# Substitutions in a nanobody against an Imm33-like domain

Target, a bacterial Imm33-like domain-containing protein: MNDWDSHVEKQKEICNDYDSLWKPINKDFKVGVSTDLNSDPLNGLRHNSEDGTTGWFIWSGEYEEREDFFKPLCAEHLLRIKPEVIKYLGLDIGFRFLIGKDNYQDVWFDKNVSEI

Starting nanobody: QLQLVESGGGLVQPGGSLRLSCEASGFSVSDNIMYWYRQAPGKQRELVAFITPQGRTNYADSVKGRFTISRDNAKNTVYLQMNSLRPEDTAIYYCVTTNFVDGLLSNYWGKGTPVTVSS

Here is the predicted structure of the unmutated complex.
Amino acid sequence: MNDWDSHVEKQKEICNDYDSLWKPINKDFKVGVSTDLNSDPLNGLRHNSEDGTTGWFIWSGEYEEREDFFKPLCAEHLLRIKPEVIKYLGLDIGFRFLIGKDNYQDVWFDKNVSEI
Amino acid sequence: QLQLVESGGGLVQPGGSLRLSCEASGFSVSDNIMYWYRQAPGKQRELVAFITPQGRTNYADSVKGRFTISRDNAKNTVYLQMNSLRPEDTAIYYCVTTNFVDGLLSNYWGKGTPVTVSS
């Protein structure tokens, strides 16, 4: 059946493959998402979180420096909007991912994201 | 402070080659996603290629097979080798990175290097 838990199990593989501790998120907490998640490439990064947020920011295509670029979304809604990102959301603070066309993926740690 | 300086652009005939360079300062190219974008007059910017910290590369369909992105970590420089150039490749080419610094995600753009492909 579902769905969130099946994606969470895939998180363990991703974390093992990229040497991250597995740090699952509360599915009721917020991720920041760009309005469009269908452009190439799809980016994610996990910053320190505060009350009610996961610390994840997810966007597609070009990042635009404007105040309203990211909108809050309960993480569980990703099941309908972009389920393929959920397997990365168990990566520890400081991790980033990039997903492109043709099953391209990469994951790395960025200490600038983990600081502050 | 973060700076990106592109070079290597110029005038070239169709079918020719150019190699663009992007020298970075204030950060390591090996720790960041490095992008090449281009913008032709009157058109929107478009992604050309990128290279990730792990060295994985990706290309726009319009340049796949003709362009190669690479980097030299010791020189802190990213390259774009452009072969089999076409008039539609005419544009200003920009080296770009997007970094998360002090809790803020920001774009850093070079000034651009112009490429003209013309008979």
């Amino acid at each position: 059946m579902n769905d969130w838990d099946s994606h969470v199990e895939k998180q363990k593989e991703i974390c093992n493959d990229y040497d991250s501790l597995w740090k699952p998120i509360n599915k009721d907490f917020k991720v920041g998402v760009s309005t469009d998640l269908n452009s190439d490439p799809l980016n994610g990064l996990r910053h320190n979180s505060e009350d009610g947020t996961t610390g994840w920011f997810i966007w597609s295509g070009e990042y635009e420096e404007r105040e309203d670029f990211f909108k809050p979304l309960c993480a569980e809604h990703l099941l309908r909007i972009k389920p393929e990102v959920i397997k990365y959301l168990g990566l520890d603070i400081g991790f980033r991912f990039l997903i492109g066309k043709d099953n391209y993926q990469d994951v790395w740690f960025d200490k600038n994201v983990s600081e502050i | 402070q973060l700076q990106l300086v592109e070079s290597g652009g110029g005038l070239v005939q169709p079918g020719g080659s150019l190699r663009l360079s992007c020298e970075a300062s204030g950060f390591s190219v090996s720790d960041n996603i490095m992008y090449w974008y281009r913008q032709a007059p009157g058109k929107q910017r478009e992604l050309v290629a990128f290279i990730t910290p792990q060295g994985r590369t990706n290309y726009a369909d319009s340049v796949k097979g003709r362009f190669t992105i690479s980097r030299d970590n010791a020189k802190n420089t990213v390259y774009l080798q452009m072969n089999s150039l076409r008039p539609e490749d005419t544009a200003i080419y920009y080296c770009v990175t997007t970094n998360f610094v002090d809790g803020l995600l920001s774009n850093y753009w070079g000034k651009g290097t112009p490429v003209t492909v013309s008979s």

The nanobody's CDR1 and CDR2 loops face target strands carrying L98, Y104, D106 and W108. CDR3 reaches toward target L45, W59 and a loop bearing E62, Y63 and E65. Numbering is sequential along each chain, not by an antibody scheme. All structures and binding outcomes here are computed, not measured.

## L105Y

Binder L105, in CDR3, nestles against target L45, W59, Y63 and F70, and its backbone hydrogen-bonds to Y63. With tyrosine here, predicted binding is much weaker than for the start. No reliable bound arrangement emerges, possibly because the larger, rigid ring fits this hydrophobic cluster badly. The start remains the running best.

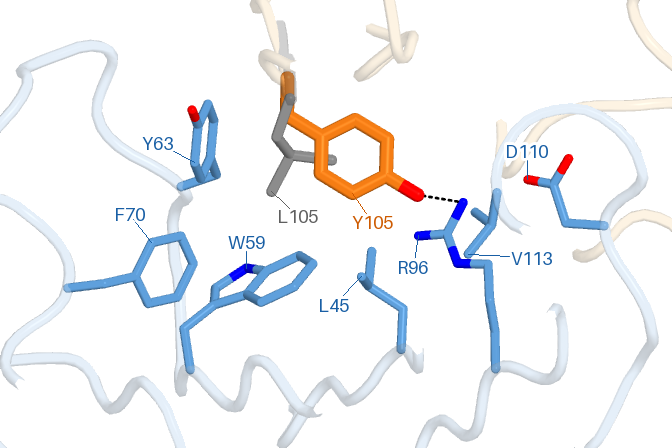
L105Y, with the old side chain gray, the new one orange, and target residues including L45, W59, Y63 and F70 blue. Here and below, any dashes link polar atoms that lie close in one sampled model; the text counts only contacts that most of the models share.

## Q54T

In CDR2, binder Q54 rests against target D106. Threonine is computed to be favorable, and this variant becomes the running best.

T54 keeps that contact and adds a hydrogen bond to D106. Nearby, binder T52 now touches target W108, and binder R56 gains backbone-mediated hydrogen bonds with target Y104 and Q105. The short side chain probably holds its hydroxyl near the carboxylate with little flexibility to lose.

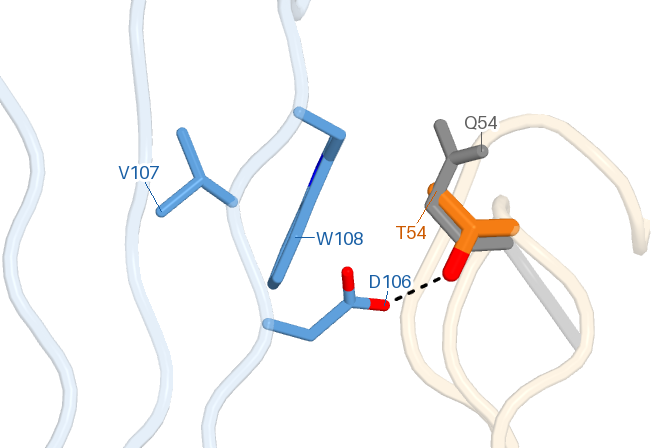
Q54T beside target D106, V107 and W108.

## T52R

Binder T52, also in CDR2, hydrogen-bonds to target Y104 and D106 and lies against W108. The arginine variant is a far poorer predicted binder.

R52 forms a salt bridge with D106 and contacts target L98 and Y104, but binder F50 loses its packing against both. Arginine seems to crowd out its neighbor, at a cost the salt bridge does not repay.

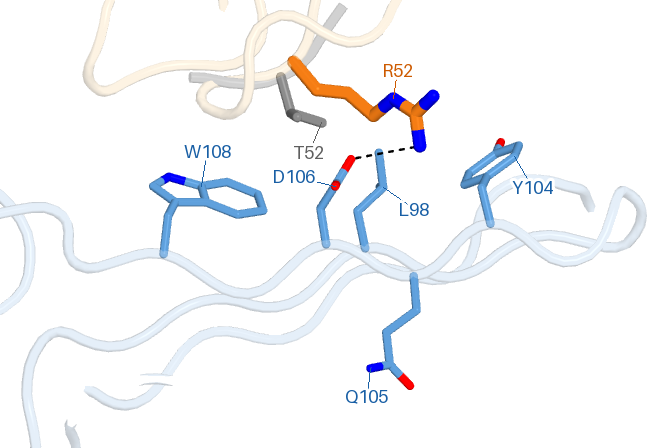
T52R among target L98, Y104, D106 and W108.

## T98S and N107L

These CDR3 positions meet the target's acidic loop: T98 leans on Y63, while N107 hydrogen-bonds to the Y63 backbone and, through its own backbone, to E65. Together the substitutions are expected to hurt badly.

S98 only grazes target R96, and L107 touches Y63 without either hydrogen bond. Lost packing and lost polar anchoring are both plausible causes, and this variant cannot separate them.

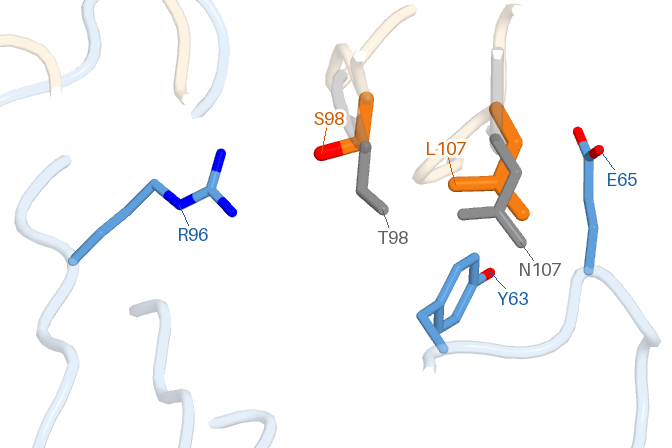
T98S and N107L with target Y63, E65 and R96.

## T54Y and L105W

Large aromatics replace binder T54, which hydrogen-bonds to target D106, and binder L105, which sits among target L45, W59, Y63 and F70. Predicted binding is far weaker, and the nanobody has no dependable placement. Crowding at 105 would agree with the earlier tyrosine result, although T54Y may contribute.

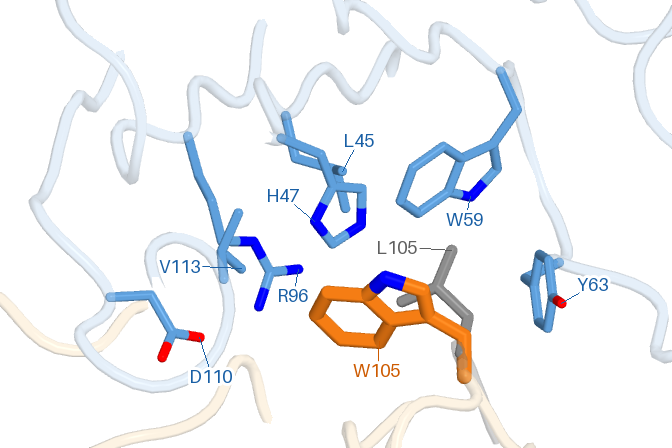
L105W with nearby target residues, including L45, W59 and Y63.

## I33Y

Binder I33, in CDR1, contacts target W108. Tyrosine is computed to be strongly unfavorable. The complex is too uncertain to assign new contacts, but a reasonable guess is that a long phenolic side chain lacks room against the target's strands.

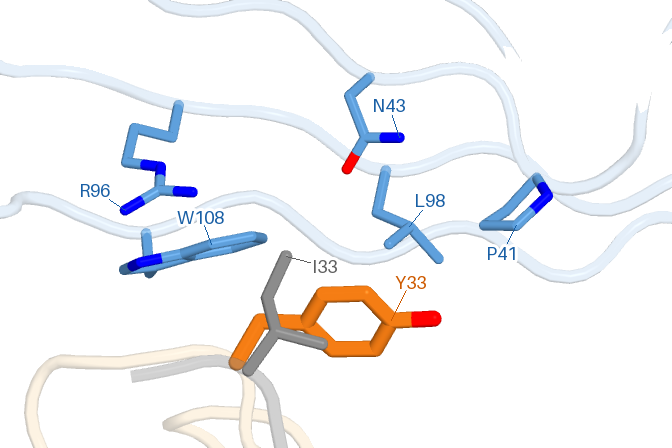
I33Y near target P41, N43, L98 and W108.

## L105Y on the T54 background

The running best now carries T54, and its L105 still touches target L45, W59, Y63 and F70. Substituting tyrosine here gives a poorer predicted binder.

This time the contacts are readable. Y105 retains L45 and Y63 but loses W59 and F70, while binder F100 shifts from target L45 to I116. The ring apparently cannot settle where leucine does.

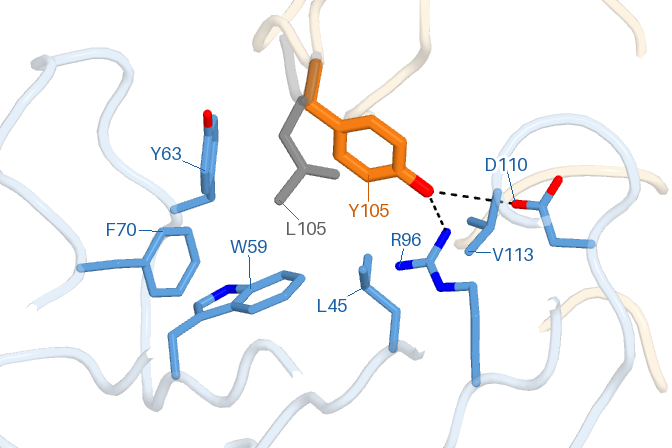
L105Y in the T54 background, with target L45, W59, Y63 and F70.

## T52V, T57N and L105Q

Binder T52 hydrogen-bonds to target Y104 and D106, T57 in CDR2 just brushes Y104, and L105 occupies the hydrophobic cluster. The combination is expected to hurt.

V52 keeps its packing without the hydrogen bonds, and N57 stays peripheral. Q105 holds on to target W59 and Y63 but loses L45 and F70. Binder R56 gains a salt bridge with D106, yet the mismatched polarity at 52, 105 or both may outweigh it.

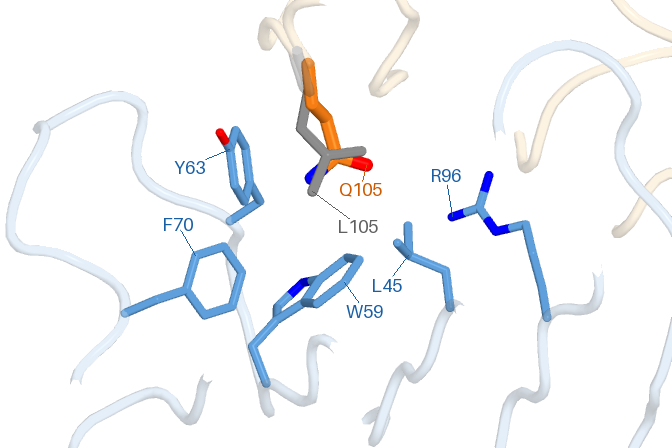
L105Q amid target L45, W59, Y63 and F70.

## T52V

Valine alone replaces binder T52, keeping its shape but removing the hydroxyl from a residue that bonds to target Y104 and D106. Predicted binding is weaker.

V52 still touches D106, but the hydrogen bonds and the contact with target W108 disappear. Because the two side chains are so similar in size, the hydroxyl is probably what matters.

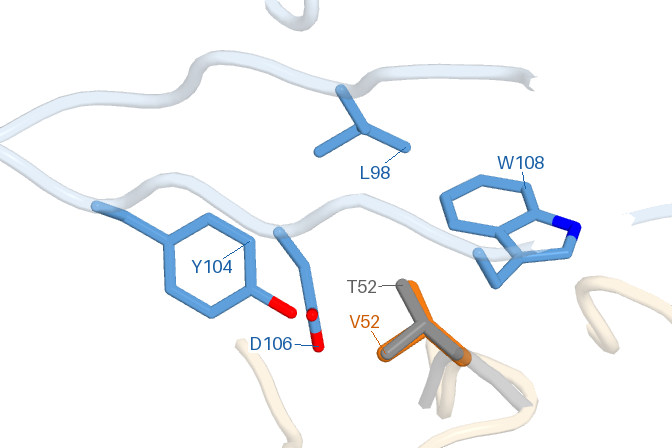
T52V facing target L98, Y104, D106 and W108.

## P53T

Binder P53, in CDR2, lies against target W108. The threonine variant is a much poorer predicted binder.

T53 still meets W108, but binder T52 no longer does, and binder R56 loses its packing with target D106. Proline's restricted backbone may shape the turn that positions these neighbors.

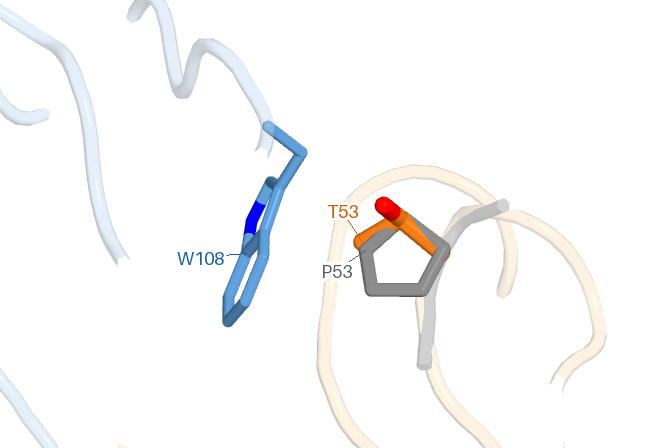
P53T next to target W108.

## T54K and F100Q

Binder T54 hydrogen-bonds to target D106, while F100 in CDR3 contacts target L45, H47, N112 and V113. The pair of substitutions is computed to be highly unfavorable, leaving no trustworthy model of the complex. Removing either a well-placed hydroxyl or a broad hydrophobic ring could be responsible.

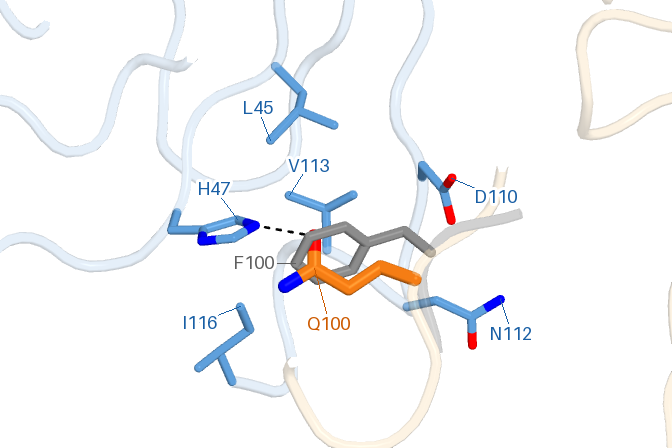
F100Q with target residues including L45, H47, N112 and V113.

## L104K

Binder L104, in CDR3, has no lasting contact with the target. Lysine is expected to help, and it joins T54 in the running best.

K104 has no stable partner either, so the contacts do not explain the gain. A positive charge may simply suit an exposed position near an acidic surface.

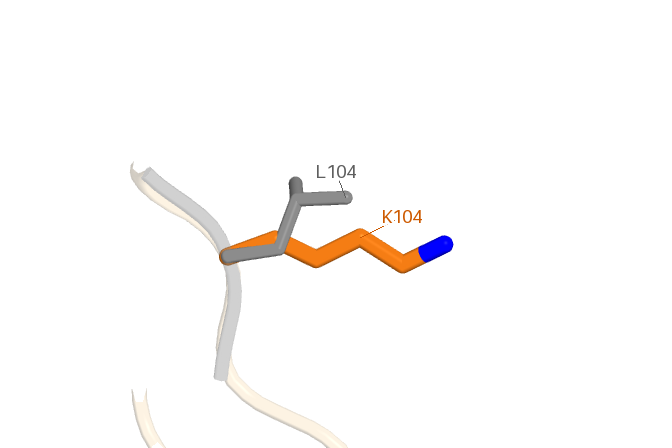
L104K, with no target residue close enough to draw.

## T57V and S106P

Binder T57 skims target Y104, and S106 in CDR3 lightly touches target Y63 and E65. With both replaced, predicted binding is weaker.

V57 remains marginal, P106 only brushes E65, and binder N107 loses its packing against E65. Proline might distort CDR3, but valine's share is unknown.

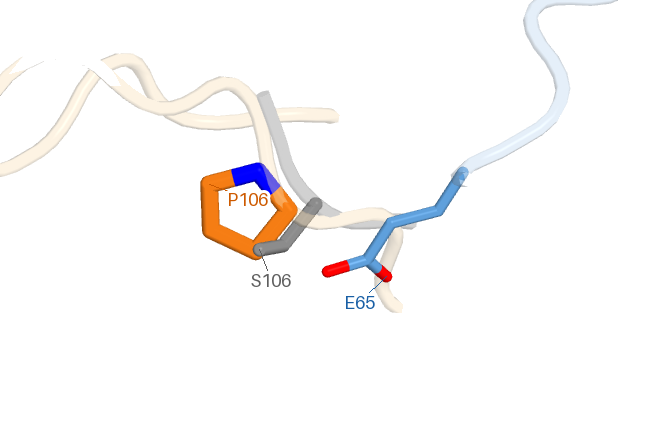
S106P beside target E65.

## T57I

Here the only change is at binder T57, with its glancing contact to target Y104. Isoleucine is computed to be unfavorable. I57 touches Y104 just as faintly, so the contacts offer no explanation.

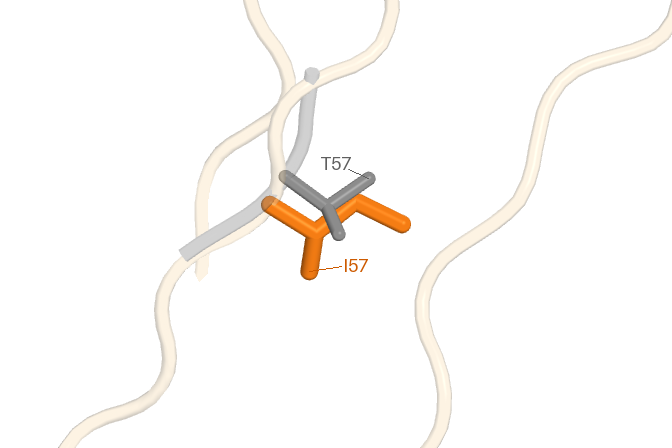
T57I, with no target residue within drawing range.

## T57Y and N107G

Binder T57 sits at the fringe of target Y104, while N107 both packs and hydrogen-bonds with target Y63 and E65. This variant is a better predicted binder, and both substitutions enter the running best.

Y57 remains peripheral, and G107 keeps only the backbone bond to E65. Elsewhere, binder K104 forms a salt bridge with E65, and binder Y35 meets target P41 and hydrogen-bonds to N43, although binder L105 loses target F70. Glycine may let CDR3 settle differently, but neither substitution is tested alone.

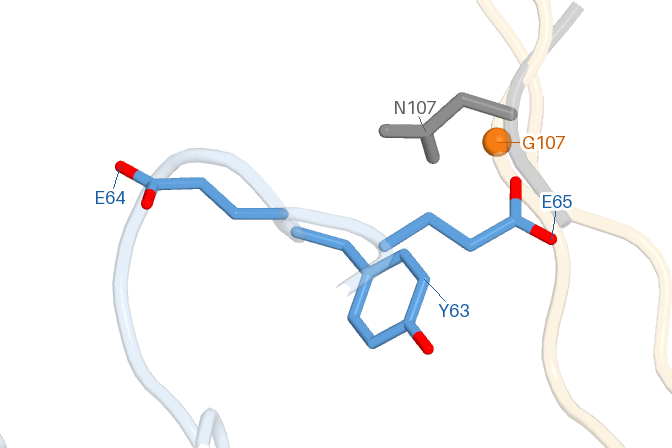
N107G alongside target Y63, E64 and E65.

## I33V, Y57T and D102G

Binder I33 now touches target L98 and W108, Y57 grazes target Y104, and the binder's D102, in CDR3, has no consistent partner. Predicted binding is stronger with the three substitutions, making this the running best.

V33 keeps both contacts, the restored T57 stays marginal, and G102 remains unengaged. Binder L105 regains target F70. Removing a negative charge near an acidic target could help, as could a smaller residue at 33, but the credit cannot be divided.

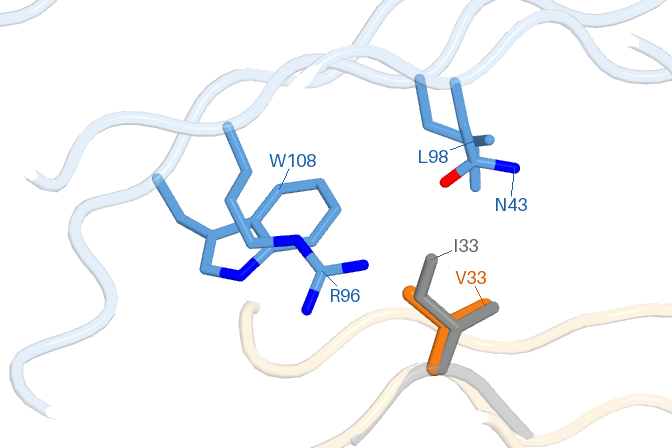
I33V with target N43, R96, L98 and W108.

## V33F, F50L and T52V

Binder V33 contacts target L98 and W108, F50 in CDR2 covers target P41, L98 and Y104, and T52 hydrogen-bonds to target D106. Changing all three is expected to hurt severely, and no convincing complex results.

T52V is already unfavorable alone in an earlier background. Extra bulk at 33 and the missing ring at 50 may compound that loss.

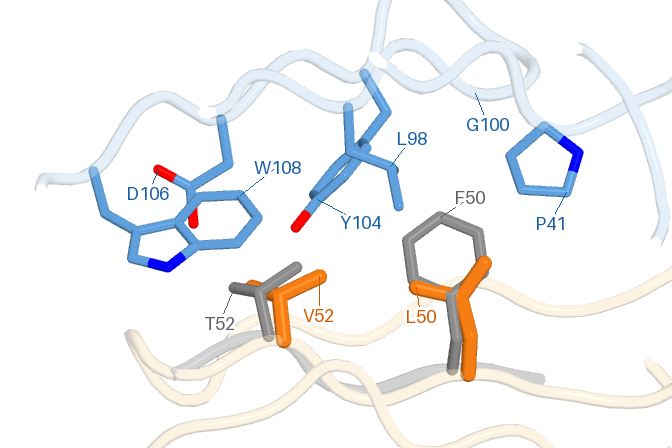
F50L and T52V near target P41, L98, Y104, D106 and W108.

## The resulting design and what the target wants

The overall best carries I33V, Q54T, D102G, L104K and N107G, and its predicted binding is far stronger than that of the start.

Final sequence: QLQLVESGGGLVQPGGSLRLSCEASGFSVSDNVMYWYRQAPGKQRELVAFITPTGRTNYADSVKGRFTISRDNAKNTVYLQMNSLRPEDTAIYYCVTTNFVGGKLSGYWGKGTPVTVSS

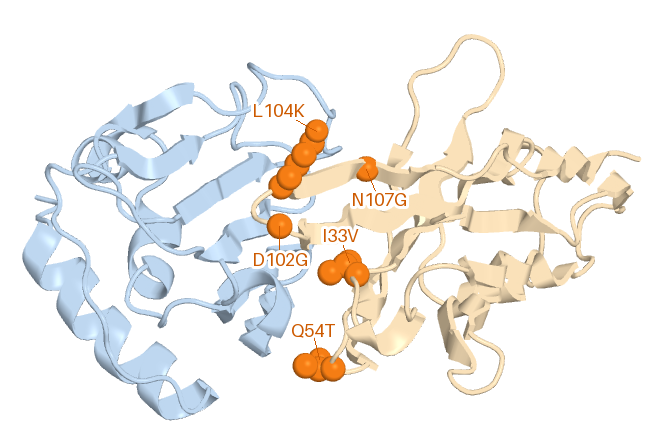
The whole final complex, with the target pale blue, the binder pale orange, and side chains that differ from the start as orange spheres.

Along the target's strands, the predictions favor small hydroxyl-bearing side chains at binder 52 and 54 to hydrogen-bond with target D106, and proline at 53 against target W108. A compact aliphatic residue at binder 33 and the ring of F50 cover the hydrophobic surface around target L98.

In CDR3, they favor leucine at 105 against target W59, Y63 and F70. Binder F100 covers target L45, H47 and V113, though its importance is never isolated. The target's acidic loop is met by positive charges, with binder R45 pairing with E62 and K104 with E65. Glycines at binder 102 and 107 have support only in combination with other changes.

The models argue against tyrosine at binder 33 or 105, arginine or valine at 52, threonine at 53 and isoleucine at 57. Across this interface, they tend to reward a close fit and matched polarity over added bulk.